# Redesigning a minibinder for a fungal UBC core domain

The target is a UBC core domain-containing protein from Ascomycota.

Target sequence: MSSIRNKRLAKELKTISTQSHRGISVSAPSLEEILVVLEISDNPLYGDRYTLRMRVPAQYPIESPETQFIVTAGSPRVPLHPHVYSNGHICLDILYSGWSPVHGIMSLALSIQSMLAGNTLAQRPPDDEQYSGRVGAQSSKKTQFVFHDDTV

Starting binder: MGREEYRREINGVFDALIPAIPDYRDAWKRFRRKSLRRLAEAPEEEVERVGEAILRELAVVIELHQ

The predicted pose of the binder on its target:
């Protein structure tokens, strides 16, 4: 059924296993779930390990992975960022309208690492409380974000 | 190559791919719609860049099918 997805992921995981990326560790408990541990070396706001969960849909890579931060024993909190909700949802266009099949697991990880590395504002999105209460455990692909980079 | 020429080429690739990979039919239809909108909305000076980007994205999936 998902031979394109599986073939793409196998190639990606092989490449990832042979090429190291600073502060990015990838594990694949299954072909449907990828875990990425991020470390941010040059930003004092982000001294923890942060874990991304990527759920890979059957139509990957035409469709993007469902990606959010999760809390684990080794990653005790969701990073504080104006585009990261307290429930772990990430308001970043590469996950949605900016997705294309040329992107993959590592490019998403690098984009999110870069988003954290470049940030100077230790705050949540302005609508965090309303968003997190409204959506609960709902998939980030089923929610509507306000992209806060478009300030006047 | 102009906007109409890119539209024809991109549609030709989608027309060949959709029946070849029927399990992805809905995802392909969404991808086609998104791609054609990107091309239609591109400013005239960006048409070549956008058209080539879409063809490159399609080539990635074609390679995986092989």
């Amino acid at each position: 059924m998902s031979s394109i997805r599986n073939k793409r992921l196998a190639k990606e995981l092989k490449t990832i296993s042979t090429q190291s990326h600073r502060g990015i560790s990838v594990s694949a408990p299954s072909l449907e779930e990828i875990l990425v541990v991020l470390e941010i070396s040059d930003n004092p706001l982000y001294g923890d390990r942060y874990t991304l969960r990527m759920r890979v849909p059957a139509q990957y890579p035409i469709e993007s992975p469902e990606t959010q931060f999760i809390v684990t024993a080794g990653s005790p909190r969701v990073p504080l960022h104006p585009h990261v909700y307290s429930n772990g949802h990430i308001c970043l266009d590469i996950l949605y309208s900016g997705w294309s099949p040329v992107h993959g697991i590592m490019s998403l990880a690098l984009s999110i690492q870069s988003m954290l590395a470049g940030n100077t504002l230790a705050q949540r999105p302005p609508d965090d409380e309303q968003y997190s209460g409204r959506v609960g455990a709902q998939s980030s692909k089923k929610t509507q974000f306000v992209f806060h980079d478009d300030t006047v | 190559m102009g906007r109409e020429e890119y539209r024809r080429e991109i549609n030709g690739v989608f027309d060949a791919l959709i029946p070849a990979i029927p399990d992805y039919r809905d995802a392909w239809k969404r991808f086609r719609r998104k791609s054609l909108r990107r091309l239609a909305e591109a400013p005239e000076e960006e048409v070549e860049r956008v058209g080539e980007a879409i063809l490159r994205e399609l080539a990635v999936v074609i390679e995986l099918h092989q």

Every structure here is a prediction, and every effect on binding is computed from those models rather than measured.

## Helix 2 and the loop before it

Q: What does changing the binder's arginine 30 to lysine do to affinity for the target?

A: It leaves predicted affinity about the same. Arg30, on helix 2, forms a salt bridge with the target's Glu63, while Lys30 keeps the charge but finds no lasting partner. The bridge seems to contribute little. The starting design remains the parent, the best design so far and the base for each new variant.

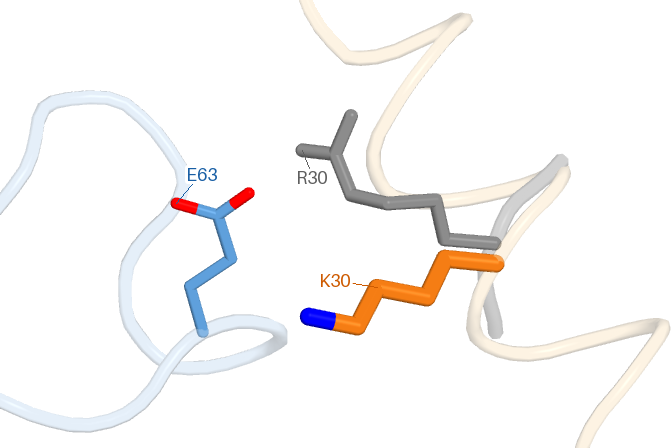
Arginine 30 to lysine near the target's Glu63, with the old side chain gray, the new one orange and target residues blue. These views use one predicted model apiece and draw its polar contacts as dashes; some don't hold up in repeat predictions, and the text doesn't count them.

Q: How would binding shift if the binder took on tyrosine 24 to leucine?

A: It would probably not shift, and the parent stays. Tyr24, in a loop, lies against the target's Ile4, Gln59 and Ile62 and hydrogen-bonds to the backbone of Arg5, Ala58 and Tyr60. Leucine has no hydroxyl and meets only the target's Met1 and Gln59, so tyrosine's network appears less valuable than it looks.

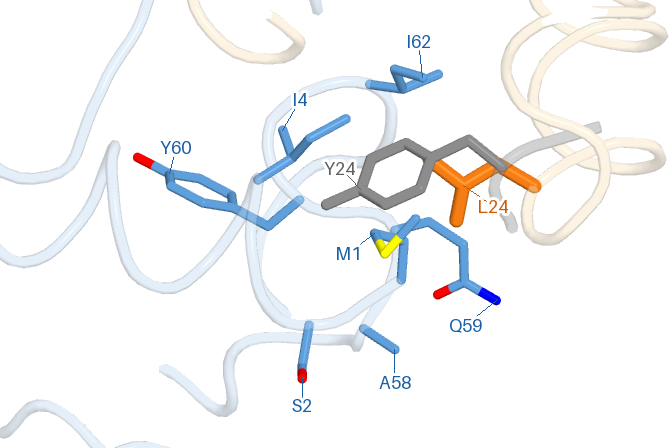
Tyrosine 24 to leucine, with target residues including Met1, Ile4, Gln59 and Ile62.

## Helix 3 and the target's Ile62 and Pro101

Q: What happens to binding if we go with valine 61 to isoleucine?

A: It improves in the model, and this variant becomes the parent. Both side chains sit against the target's Ile62 and Pro101, but isoleucine's extra carbon plausibly fills this nonpolar patch better. Elsewhere, the binder's Tyr24 gains packing with the target's Ala58, and its Leu64 with the target's Lys7.

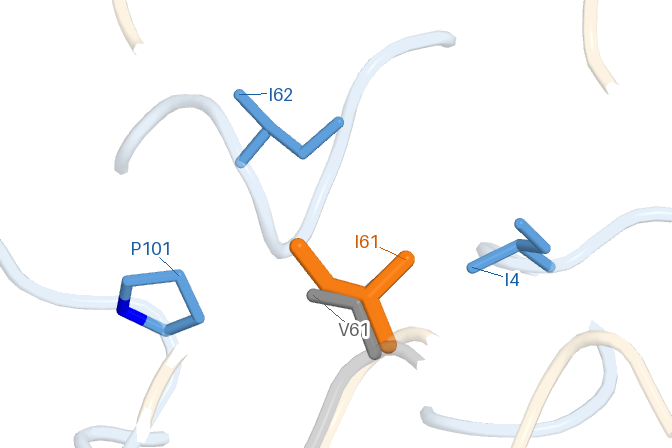
Valine 61 to isoleucine beside the target's Ile4, Ile62 and Pro101.

Q: What do alanine 27 to arginine, leucine 64 to glutamine and histidine 65 to glutamine together do to affinity?

A: They lower predicted affinity sharply, so none is kept. In the parent, Ala27 on helix 2 rests against the target's Gln59. On helix 3, Leu64 covers the target's Ile4, Lys7, Arg8 and Pro61 and makes a backbone hydrogen bond to Lys7, which His65 just grazes. The variant cannot be placed reliably on the target. Crowding by arginine or the loss of leucine's packing could be responsible, but the replacements are not tested separately.

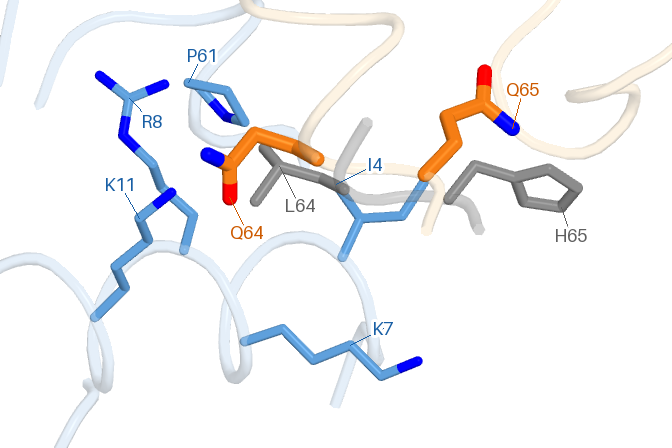
Leucine 64 to glutamine and histidine 65 to glutamine, with the target's Ile4, Lys7, Arg8, Lys11 and Pro61.

## The target-facing side of helix 2

Q: How would binding shift with phenylalanine 31 to leucine plus lysine 34 to proline?

A: It would likely weaken a great deal, and the parent stands. Phe31 contacts the target's Ile62 and Pro101, and Lys34 hydrogen-bonds to the backbone of the target's Ser97 and Trp99. The variant has no dependable binding position. Leucine offers less surface than the ring, while proline cannot donate those bonds and tends to break helices, so either could be at fault.

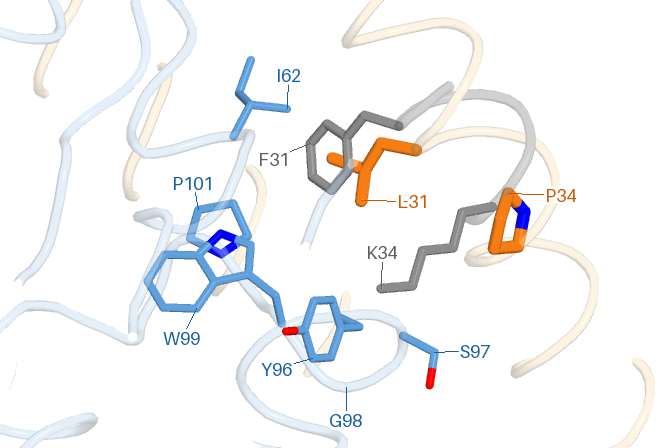
Phenylalanine 31 to leucine and lysine 34 to proline, with target residues including Ile62, Ser97, Trp99 and Pro101.

Q: What happens if we go with phenylalanine 31 to histidine?

A: Predicted binding gets weaker, and Phe31 stays. Histidine keeps a flat ring, but a smaller and more polar one, which probably suits the target's nonpolar Ile62 and Pro101 less well. The modelled complex is too uncertain to show its contacts.

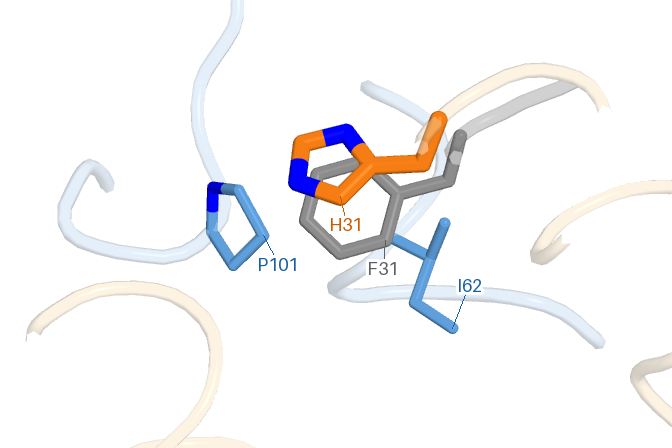
Phenylalanine 31 to histidine beside the target's Ile62 and Pro101.

Q: What does phenylalanine 31 to valine do to affinity?

A: It lowers predicted affinity steeply and is discarded. Again the binder's placement is uncertain. Valine is nonpolar, but likely too short to span the target's Ile62 and Pro101. Taken with the histidine variant, this suggests the site needs both size and hydrophobicity.

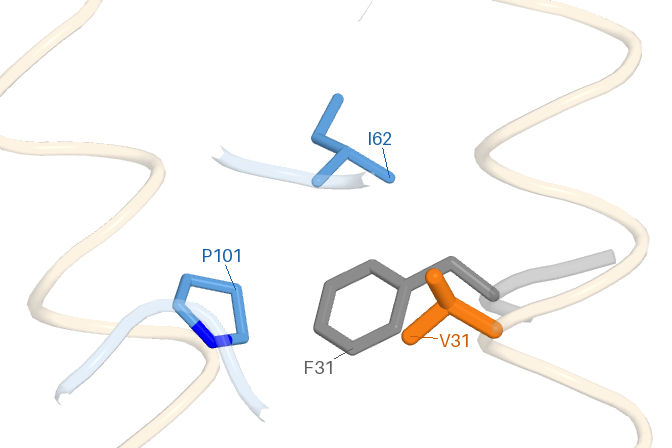
Phenylalanine 31 to valine beside the target's Ile62 and Pro101.

## The loop at position 24

Q: How would binding shift if the binder took on tyrosine 24 to glutamine?

A: It would probably hold about level, so the parent is unchanged. Here Tyr24 contacts the target's Ile4, Ala58, Gln59 and Ile62 and hydrogen-bonds to the Ala58 backbone. Gln24 only brushes the target's Ser2, Ala58 and Gln59, and the binder's Leu64 loses its packing with the target's Lys7. As with leucine, the ring seems dispensable.

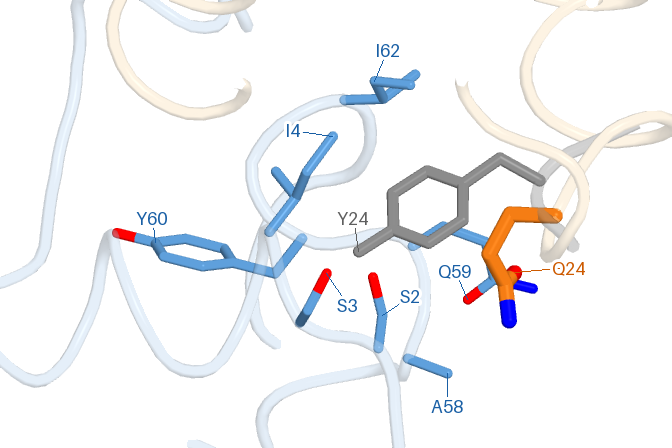
Tyrosine 24 to glutamine, with target residues including Ser2, Ile4, Ala58, Gln59 and Ile62.

## Helix 3, from the target's Ser100 to its Arg8

Q: What happens to binding if we go with glutamate 57 to arginine?

A: It gets much weaker in the prediction, and Glu57 stays. The glutamate hydrogen-bonds to the target's Ser100 and lies against Ser100 and Pro101. Arginine is longer, oppositely charged and a hydrogen-bond donor rather than an acceptor, so it probably cannot reproduce that fit. No trustworthy complex emerges.

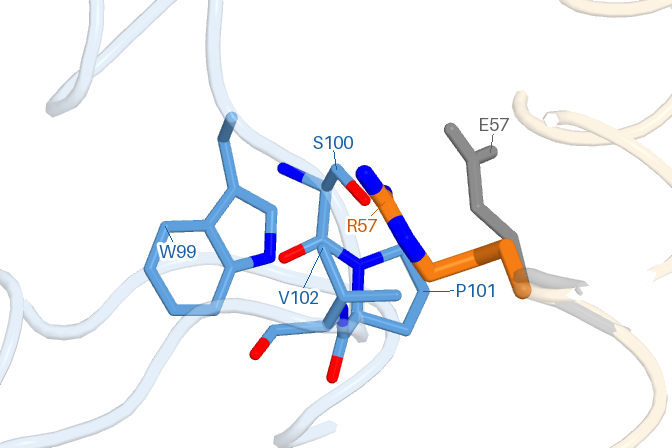
Glutamate 57 to arginine, with the variant laid onto the parent's pose near the target's Trp99, Ser100, Pro101 and Val102.

Q: What do arginine 30 to aspartate and leucine 64 to aspartate do to affinity?

A: They raise predicted affinity, and both pass into the new parent. Asp30 gives up the salt bridge to the target's Glu63. Asp64 trades leucine's broad contact with the target's Ile4, Lys7, Arg8 and Pro61 for packing and a salt bridge with Arg8. The backbone of the binder's Gln66 gains a hydrogen bond to the target's Lys7, while Tyr24 loses touch with the target's Ala58. An acid suits this positively charged target helix, although the gain belongs to the pair.

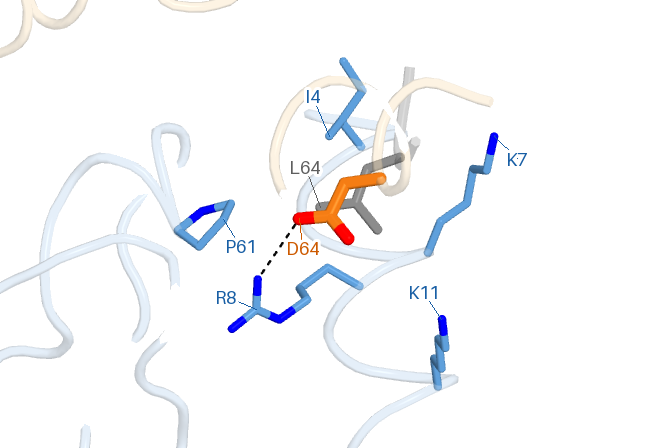
Leucine 64 to aspartate, with the target's Ile4, Lys7, Arg8, Lys11 and Pro61.

Q: How would binding shift if the binder took on aspartate 64 to tryptophan?

A: It would likely weaken severely, so Asp64 is retained. Tryptophan removes the charge that pairs with the target's Arg8, and the model cannot settle on a placement. Since uncharged leucine is tolerated here in earlier parents, the bulk of the ring is probably part of the trouble.

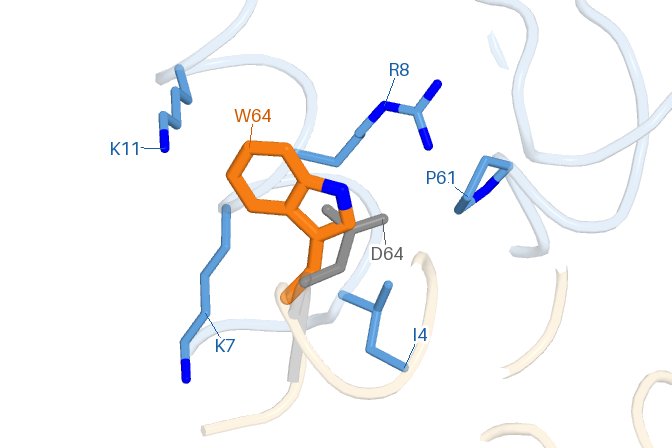
Aspartate 64 to tryptophan, with the target's Ile4, Lys7, Arg8, Lys11 and Pro61.

Q: What happens if we go with lysine 34 to glycine and histidine 65 to phenylalanine?

A: Modelled binding gets far weaker, and neither is kept. In this parent, Lys34 only skims the target's Tyr96 and Ser97, and His65 leans on the target's Ile4. The variant's position on the target is unresolved. Glycine may loosen helix 2, or phenylalanine may fit poorly beside Ile4, but the two effects cannot be separated.

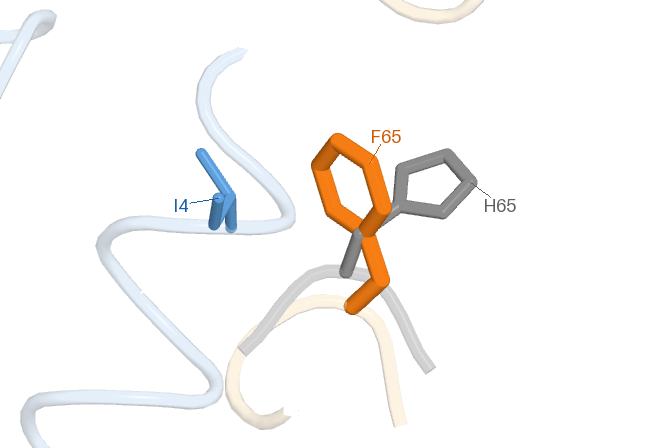
Histidine 65 to phenylalanine beside the target's Ile4.

## Helix 1

Q: What does the binder's asparagine 11 to aspartate replacement do to affinity?

A: It lowers predicted affinity, so Asn11 stays. Neither side chain has a persistent contact with the target. Elsewhere, the binder's Tyr24 gains packing with the target's Ile4, and Glu57 loses its packing with the target's Ser100. These indirect changes do not clearly explain the result.

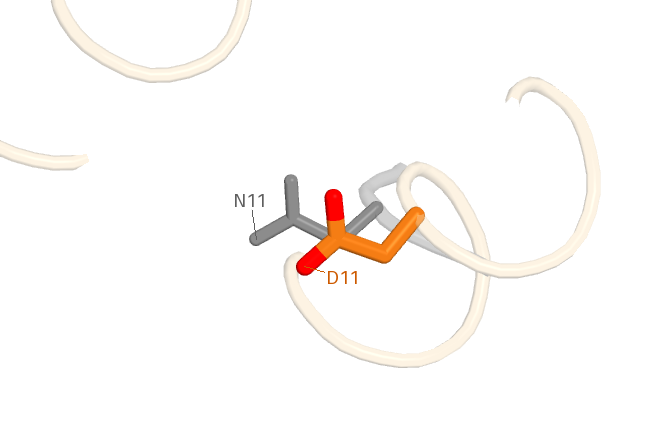
Asparagine 11 to aspartate, with no target residue close enough to be drawn.

Q: How would binding shift if the binder's own arginine 8 changed to lysine?

A: It would probably not shift, and the parent carries on. The replacement keeps the positive charge, and neither residue engages the target.

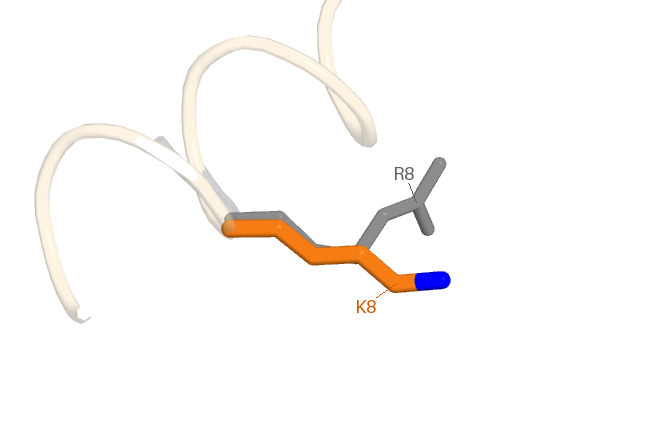
The binder's arginine 8 to lysine, with no target residue near enough to be drawn.

## The binder's loop and its surroundings

Q: What happens if we go with aspartate 26 to methionine, tryptophan 28 to leucine and alanine 53 to lysine?

A: Predicted binding improves, and all three enter the parent. Position 26 on helix 2 and position 53 on helix 3 make no regular target contact before or after. Leu28 keeps tryptophan's contact with the target's Ile62, so a smaller nonpolar side chain seems sufficient. The binder's Asp23 gains hydrogen bonds to the target's Ser3 and Gln59, while Gln66 loses its bond to the target's Lys7. The loop may be seated better, but no single replacement can take the credit.

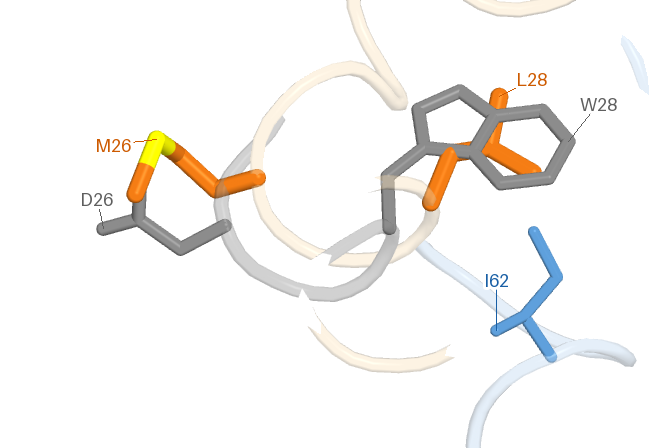
Tryptophan 28 to leucine and aspartate 26 to methionine, with the target's Ile62.

Q: What does tyrosine 24 to isoleucine do to affinity?

A: It raises predicted affinity, making this variant the parent. Tyr24 contacts the target's Ser2, Ile4, Gln59 and Ile62, with hydrogen bonds to Ser2 and the backbone of Arg5, Ala58 and Tyr60. Ile24 meets only Ile4, and the new bonds from the binder's Asp23 disappear too. The contacts do not explain the gain. Isoleucine's compact, branched shape may suit the loop, though leucine and glutamine, which give no gain, are tested on earlier parents.

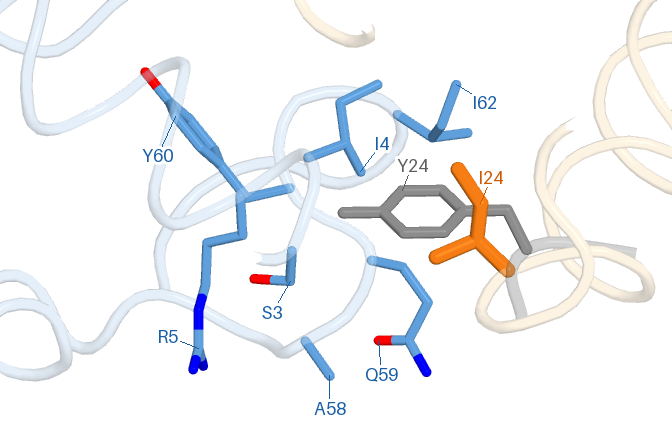
Tyrosine 24 to isoleucine, with target residues including Ile4, Arg5, Ala58, Gln59, Tyr60 and Ile62.

Q: How would binding shift with glycine 2 to serine plus isoleucine 24 to tyrosine?

A: It would likely weaken, so the parent stays. Binder position 2, in a loop, remains out of contact. Tyr24 again reaches the target's Ile4, Gln59 and Ile62 and bonds to the backbone of Arg5, Ala58 and Tyr60. The binder's His65 gains contact with the target's Ile4 as Asp64 loses it. The drop agrees with the preceding preference for isoleucine, although serine may also contribute.

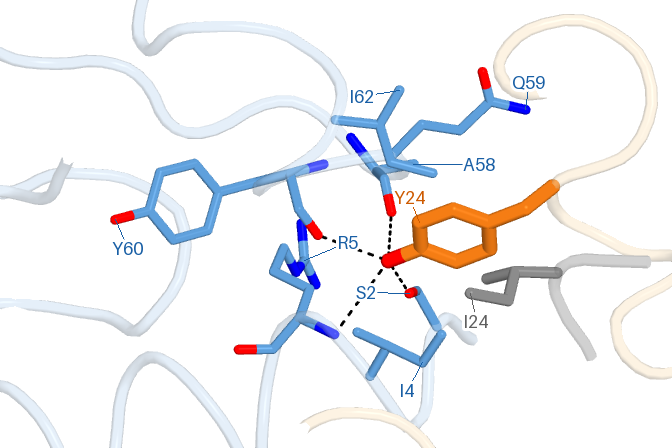
Isoleucine 24 to tyrosine, with target residues including Ile4, Arg5, Ala58, Gln59, Tyr60 and Ile62.

## The whole interface

The best design carries Ile24, Met26, Leu28, Asp30, Lys53, Ile61 and Asp64. It is predicted to bind far better than the starting design, and its interface is modelled with confidence.

Final binder: MGREEYRREINGVFDALIPAIPDIRMALKDFRRKSLRRLAEAPEEEVERVGEKILRELAVIIEDHQ

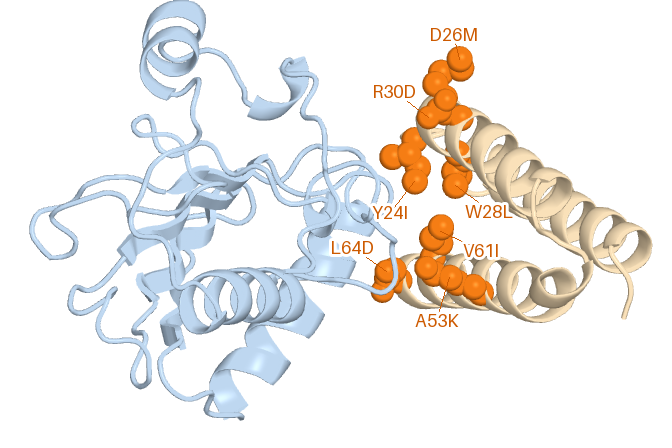
The final complex, with the target pale blue, the binder pale orange and side chains that differ from the start as orange spheres.

The predictions favor a nonpolar center over the target's Ile62 and Pro101. The binder's Phe31 and Ile61 touch both, with Ala27 and Leu28 also against Ile62 and Val60 against the target's Val102. Position 31 does best with a large nonpolar ring, and position 61 prefers isoleucine to valine. In the loop, Ile21 and Ile24 cover the target's Ile4, and isoleucine at 24 is favored over tyrosine despite making fewer contacts.

Around that center, the models favor glutamate at binder position 57, hydrogen-bonded to the target's Ser100, and a small acid at 64, paired with the target's Arg8. The backbone at binder positions 63 and 65 adds hydrogen bonds to the target's Lys11 and Lys7, respectively. A salt bridge to the target's Glu63 appears optional.

The predictions argue against small or polar side chains at binder position 31, arginine at 57, tryptophan at 64 and aspartate at 11. Proline or glycine at 34 also deserves caution, though each is tested only alongside another replacement.